# Shaping a nanobody against heat shock regulatory protein F33.4

The target was heat shock regulatory protein F33.4 from Betaproteobacteria, possibly a single domain of it. The site was mostly helical, mixing greasy and charged side chains beside a short loop, and the binder was a 118-residue nanobody. None of these binders was made or tested, so every structure and binding effect here is a prediction.

Target sequence: MHVLDARARARLQNEDLQSALAGLDPRSRRIVEARWLIHEKPATLHDLGEEFGVSAERIRQVEVKAIQRMRASLMPLAATS

Starting nanobody: QVQLVESGGGLVQPGGSLRLSCAASGFTSSDTQINWYRQVPGQGLEWVTSIFPFGGARYADSVKGRFTVSRDNPKSTVSLQMNSLKPEDTGVYYCMARSLYSDDEHHWGQGTQVTVSS

Residues are numbered sequentially along each chain, not by an antibody scheme. Each design was built on and compared with the best one so far, called the reference.

## CDR1, CDR2 and the target's helices

When introduced into this binder, F54T impaired predicted binding. The binder's F54, in CDR2, had nestled among the target's L17, V32, W36, I67, M70, R71 and L74. With threonine there, the complex could not be modelled reliably. A small, partly polar side chain probably could not cover so broad a hydrophobic patch.

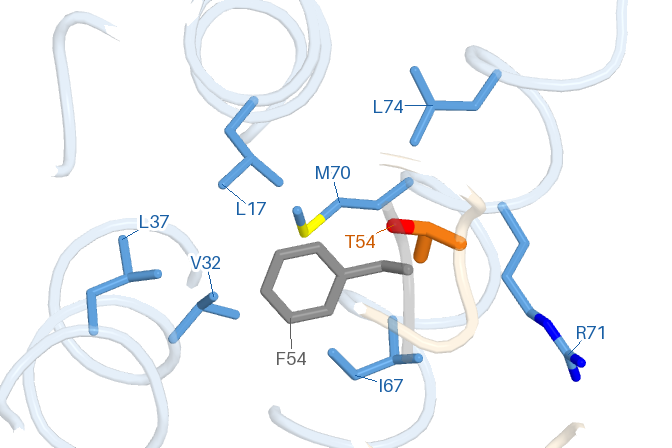
F54T, with the old side chain in gray, the new one in orange and target residues including L17, I67, M70 and L74 in blue. The close-ups each come from a single predicted structure, whose polar contacts are dashed; only those that persist from model to model count as bonds in the text.

Together, D31G and F54E seemed to diminish predicted affinity. Glycine removed the CDR1 aspartate that had formed a salt bridge with the target's R71, while glutamate put a charge where the phenylalanine ring had been. No dependable pose emerged. Burying an acid among greasy residues is costly, although the two effects could not be separated.

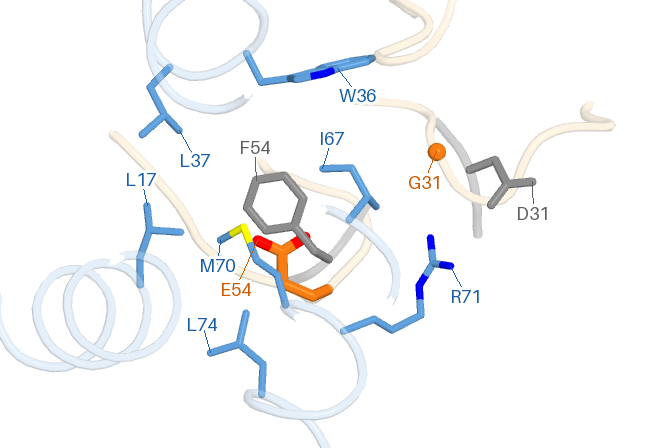
F54E and D31G laid onto the earlier design's pose, near target L17, W36, M70 and R71.

## CDR3 and the target's R35

D103G was expected to strengthen the complex, and this design became the reference. The CDR3 aspartate had only grazed the target's L45, whereas the glycine made a backbone hydrogen bond to target R35. The binder's neighboring D104 gained a salt bridge with R35 and contact with target T44, and its L100 reached target V64. Glycine's flexibility may have let the loop settle closer, outweighing the loss of some CDR2 contacts with target L17 and V32.

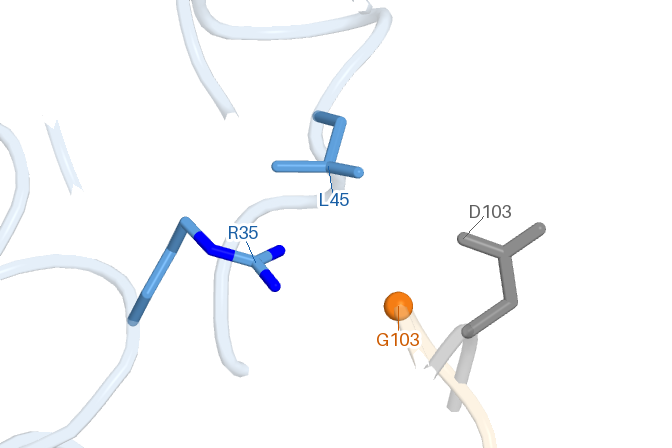
D103G beside target R35 and L45.

## The surface around W36 and R71

Predicted binding after A57T with L100F was sharply reduced. The binder's A57, in CDR2, had just brushed target Q13, while its L100, in CDR3, had rested against target W36, V64 and I67. Both replacements added bulk, and the binder's placement became uncertain. Crowding at either position could have been responsible.

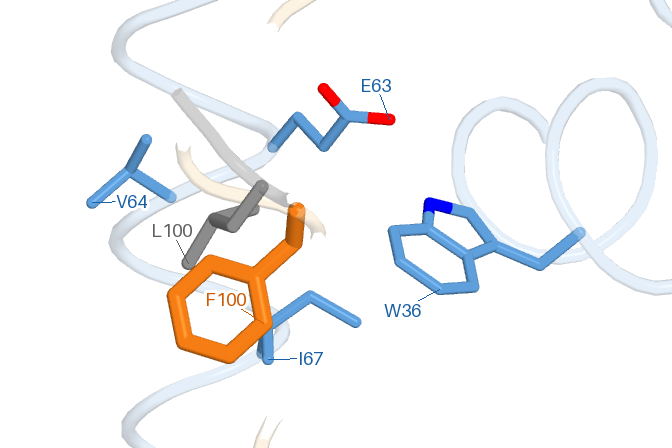
L100F among target W36, E63, V64 and I67.

The D31R and P53E pair hurt modelled binding badly. The binder's D31 had paired with target R71, and its P53, in CDR2, had leaned on target W36 while hydrogen-bonding to R71 through its backbone. The variant had no trustworthy pose. An arginine facing R71 might have been repelled, but replacing the rigid proline could also have disturbed the loop.

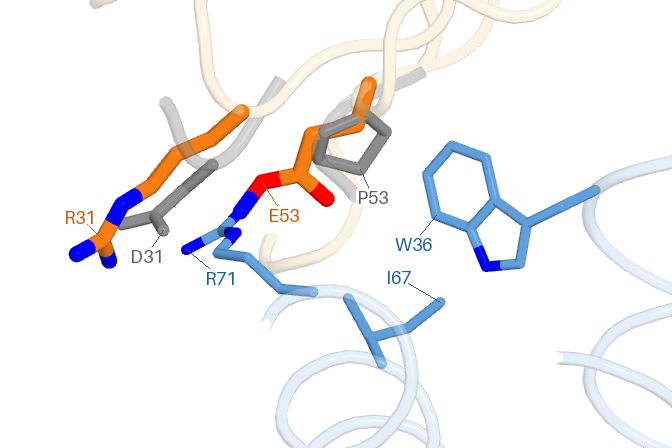
P53E and D31R near target W36, I67 and R71.

In this binder, D31S with F52P had essentially no effect on predicted binding. The serine gave up the salt bridge to target R71 and only skimmed target W36. In CDR2, F52 had touched target L37, whereas the proline made no lasting contact. The binder's F54 picked up target V32 and L37, perhaps compensating. The D31 salt bridge therefore looked dispensable, at least in this combination.

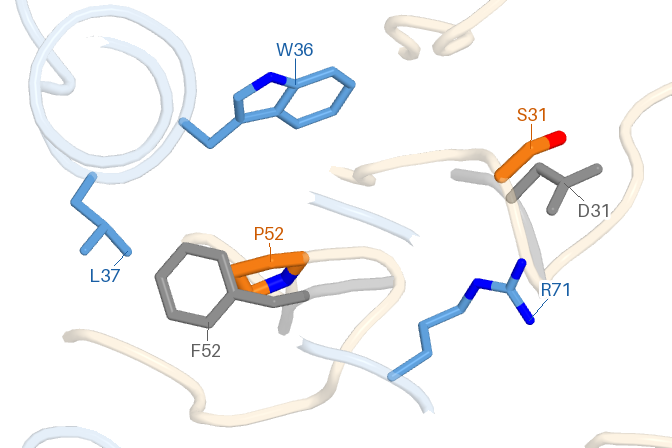
F52P and D31S near target W36, L37 and R71.

S30L with R98S seemed to lower predicted affinity. At CDR1 position 30, leucine kept the backbone hydrogen bond to target R71. The binder's R98, in CDR3, had lain against target R35 and W36, hydrogen-bonded to the R35 backbone and formed a salt bridge with target E63. Serine retained only a faint touch on W36, making it the likelier culprit.

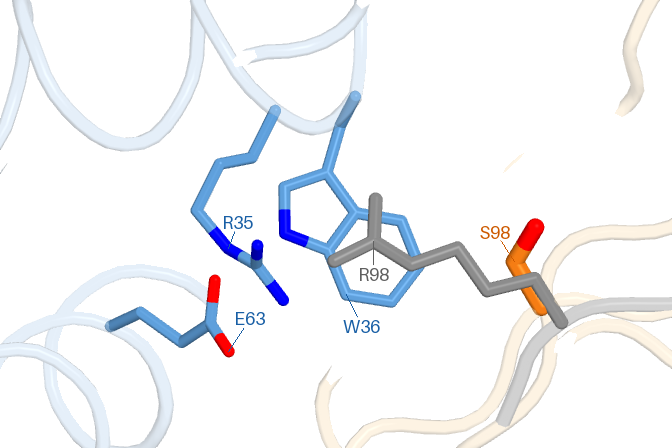
R98S beside target R35, W36 and E63.

P53I was expected to leave the complex about as strong as before. Isoleucine kept the proline's contact with target W36 and added target I67, but lost the backbone bond to target R71. Elsewhere, the binder's Q33 and Y37 lost hydrogen bonds to the target's backbone, while its R98 reached target P42. Gains and losses apparently cancelled, and the reference kept its proline.

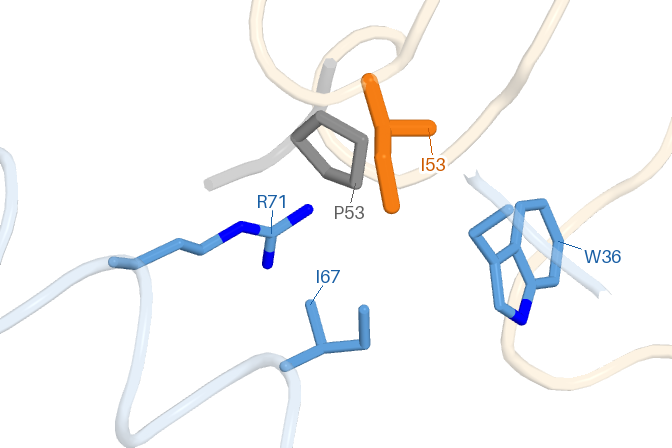
P53I near target W36, I67 and R71.

Modelled binding after T32I with P53W was reduced. CDR1 position 32 made no stable target contact as either threonine or isoleucine. The tryptophan lay against target W36 and I67 without the proline's backbone bond to target R71. Meanwhile, the binder's F54 lost I67 and its R58 lost target L17, suggesting that the large ring got in its neighbors' way.

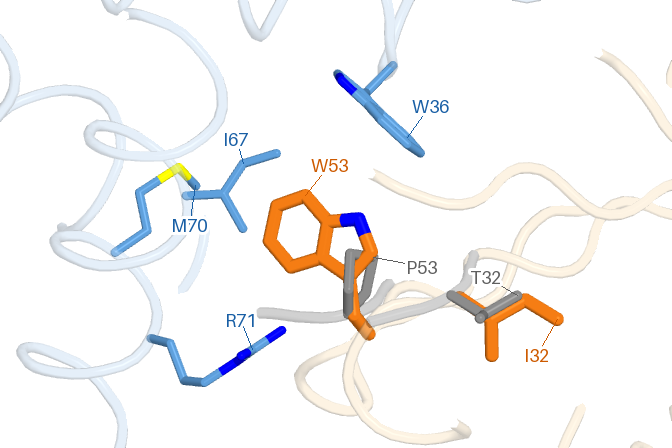
P53W and T32I near target W36, I67, M70 and R71.

The L100Q change hurt predicted binding. Glutamine still reached the target's W36 and I67 but lost the leucine's contact with V64. A polar amide was probably a poor partner for this nonpolar surface.

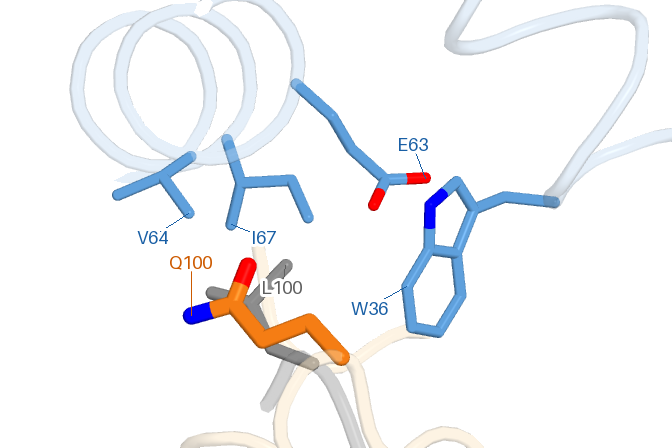
L100Q among target W36, E63, V64 and I67.

When introduced together, T32I and P53D improved predicted binding, and both entered the reference. The binder's I32 now sat against target W36 and I67, where threonine had made no lasting contact. Its D53 traded the proline's contacts for a salt bridge with target R71, which S30 and D31 released. The binder's F52 also regained target L17 and W36, while F54 exchanged target I67 for M75.

Because T32I had also accompanied P53W on the same reference, the difference between those designs came from position 53. A short acid there may have both paired with R71 and left room for the isoleucine. Acidity was no guarantee, however, as the design combining P53E with D31R had shown.

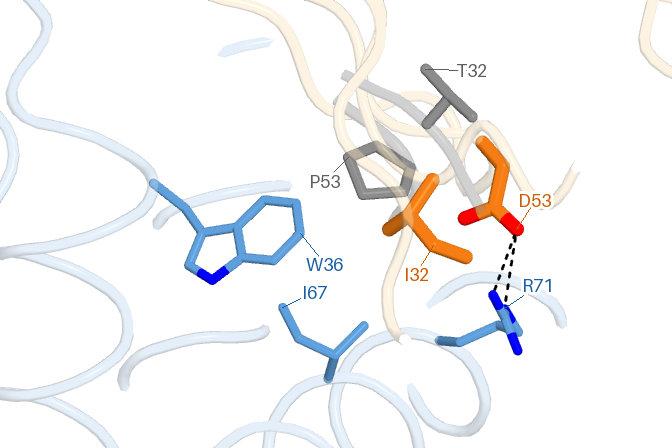
P53D and T32I near target W36, I67 and R71.

## The hydrophobic patch and its edge

F54R with L100I seemed to diminish predicted affinity severely. The binder's F54 had been contacting target L17, M70, R71, L74 and M75, and its L100 target V64, I67 and Q68. Neither replacement could be placed with confidence. Arginine would have brought positive charge into a greasy patch beside R71, though isoleucine's different branching may also have mattered.

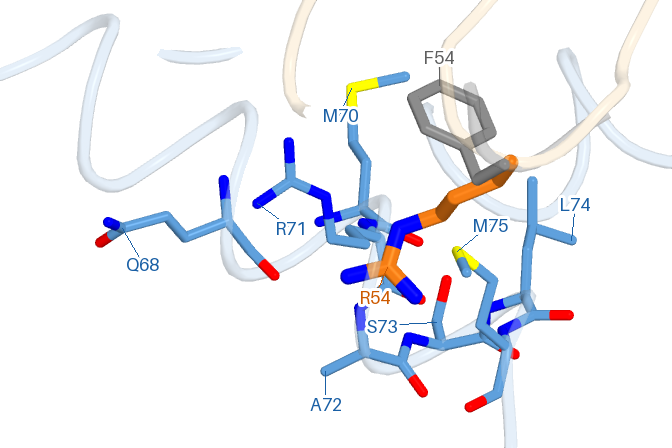
F54R laid onto the earlier design's pose, near target M70, R71, L74 and M75.

F54H with R98Y was expected to weaken the complex greatly. Histidine offered the hydrophobic patch a smaller, more polar ring, and tyrosine replaced the arginine that had reached the backbone of target R35 and touched target W36. The model found no convincing arrangement, and either mutation could have been to blame.

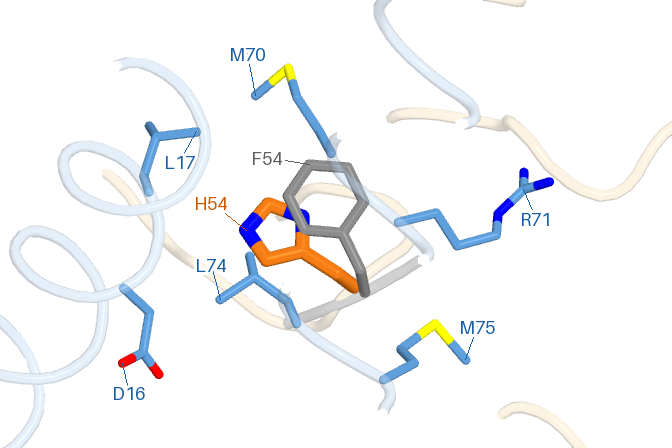
F54H laid onto the earlier design's pose, near target L17, M70, R71 and L74.

Predicted binding after R98I was reduced. Isoleucine kept contact with target W36 and removed a positive charge from beside target R35, but it lost the hydrogen bond to that residue's backbone. Farther away, the binder's F54 lost target L17 and its A57 lost a backbone bond with target Q13. Relieving the like-charge pairing apparently did not make up for losing the arginine.

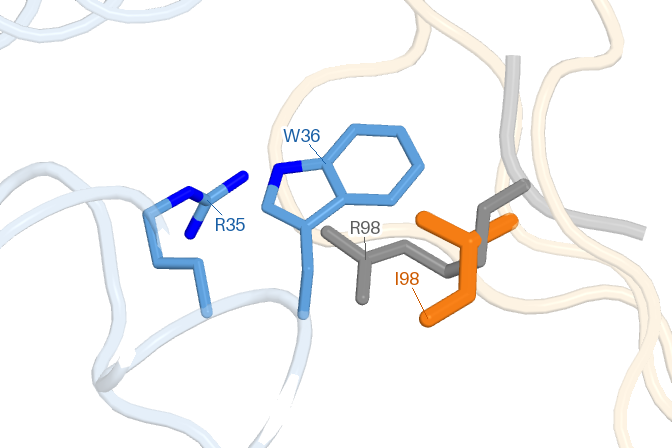
R98I beside target R35 and W36.

The D31I and F52W pair helped predicted binding greatly, giving a new reference. Position 31 had no persistent target contact before or after. The tryptophan kept the phenylalanine's contacts with target L17 and W36 and exchanged L37 for M70. The binder's F54 also reached target A20, and its A57 gained a backbone-to-backbone hydrogen bond with target N14. The larger ring plausibly filled the patch better, although neither mutation was tried alone.

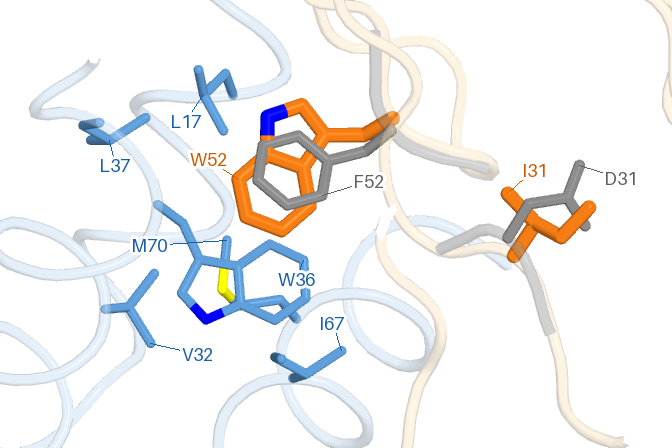
F52W and D31I near target L17, W36, L37 and M70.

## From the H39 loop across the interface

In this binder, S50D with D104N impaired predicted binding. In CDR2, the new aspartate turned a glancing contact with target H39 into a hydrogen bond. In CDR3, however, D104 had formed a salt bridge with target R35, touched target T44 and L45, and hydrogen-bonded to the L45 backbone. Asparagine kept none of this, and the binder's G103 lost its bond to R35 too. Neutralizing position 104 probably cost more than the new bond returned.

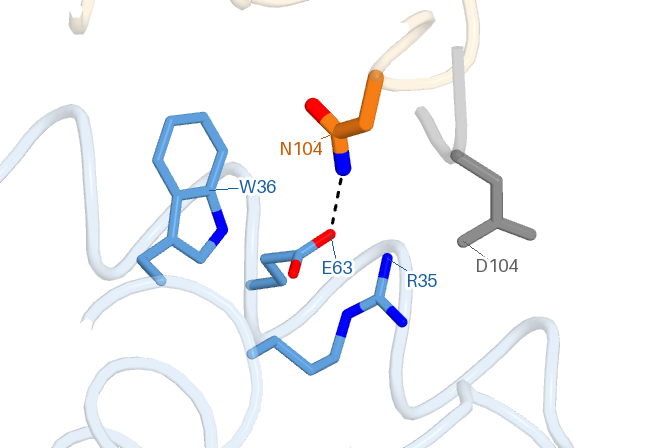
D104N, with the old binder laid onto the new pose, near target R35, W36 and E63.

F54L with G103N seemed to cut predicted affinity sharply. Leucine held on to target M70, R71 and L74 but did not reach L17 or A20. The asparagine preserved the backbone bond to target R35 and added contact with target L45. The whole pose shifted, with the binder's I32 losing target W36, I67 and R71 as its I31 moved onto the latter two. Leucine may have been too small to span the patch, though losing glycine's flexibility could also have contributed.

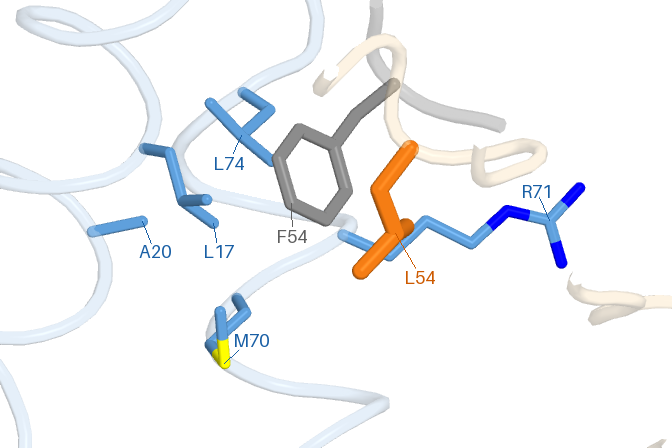
F54L among target L17, A20, M70, R71 and L74.

R98Q was expected to weaken the complex substantially. Glutamine kept both the hydrogen bond to the backbone of target R35 and the contact with target W36, so the local contacts did not explain the drop. Across the interface, the binder's W52 and F54 both lost target M70, and F54 also lost target A20. Arginine's length or charge may have helped seat the whole binder, which would fit every replacement tried there.

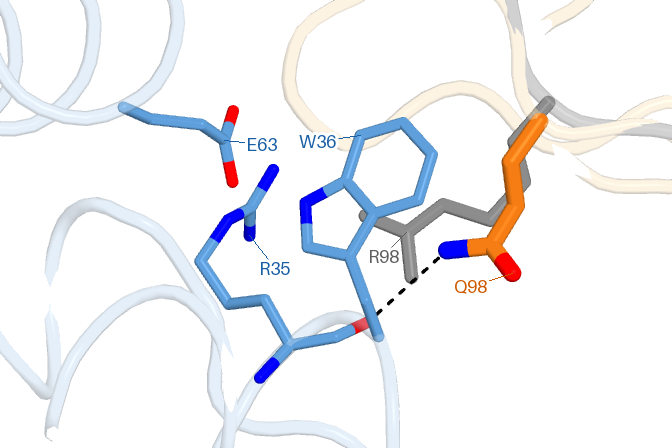
R98Q beside target R35, W36 and E63.

The N35P change hurt modelled binding. The binder's N35, at the end of CDR1, had made only slight contact with target H39, and proline made no consistent contact at all. The binder's D104 also lost target T44 and its bond to the backbone of target L45. Proline cannot donate a backbone hydrogen bond, so it may have distorted the strand and indirectly moved CDR3.

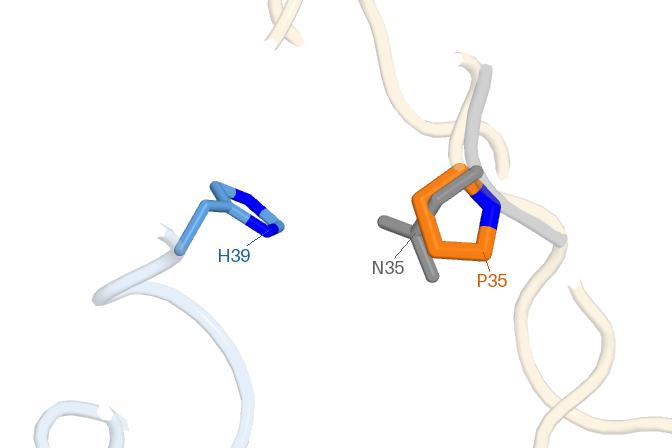
N35P near target H39.

## The whole complex

The best design overall carried D31I, T32I, F52W, P53D and D103G. It was predicted to bind far better than the starting nanobody, with a confidently modelled interface.

Final nanobody: QVQLVESGGGLVQPGGSLRLSCAASGFTSSIIQINWYRQVPGQGLEWVTSIWDFGGARYADSVKGRFTVSRDNPKSTVSLQMNSLKPEDTGVYYCMARSLYSGDEHHWGQGTQVTVSS

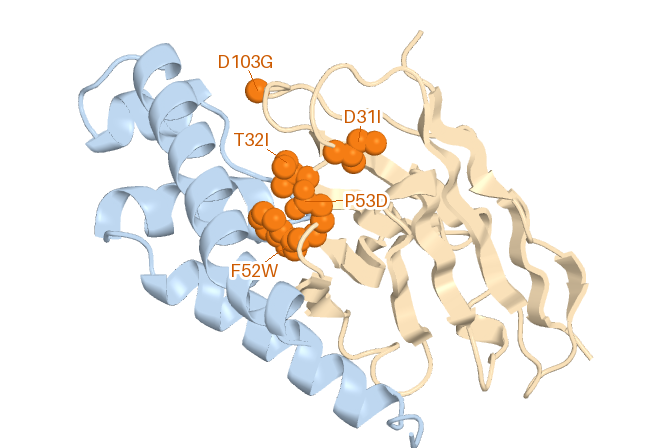
The final complex, with the target in pale blue, the binder in pale orange and side chains that differ from the start as orange spheres.

## What this target wants

The predictions favored large aromatic side chains in CDR2, with the binder's W52 and F54 covering the target's patch around L17, W36, M70 and L74. Aliphatic residues extended that cover, I32 at target W36 and I67, and L100 at target V64 and I67. At the edges, they favored short acids facing the target's arginines: D53, alongside I32, for R71, and D104 for R35. In CDR3, they preferred glycine at 103 and arginine at 98, despite the latter's closeness to target R35.

Supporting contacts came from the binder's Q33 at target W36, its framework Y37 and W47 at target H39, and its A57, R58 and Y59 along the helix bearing target Q13. These were little explored, so their ideal side chains remained unknown.

The predictions argued against smaller, polar or charged residues at binder position 54, a polar residue at 100, proline at 35 and any of the replacements tried at 98. With less certainty, because these came in pairs, they also disfavored tryptophan at 53, arginine at 31 and losing the charge at 104.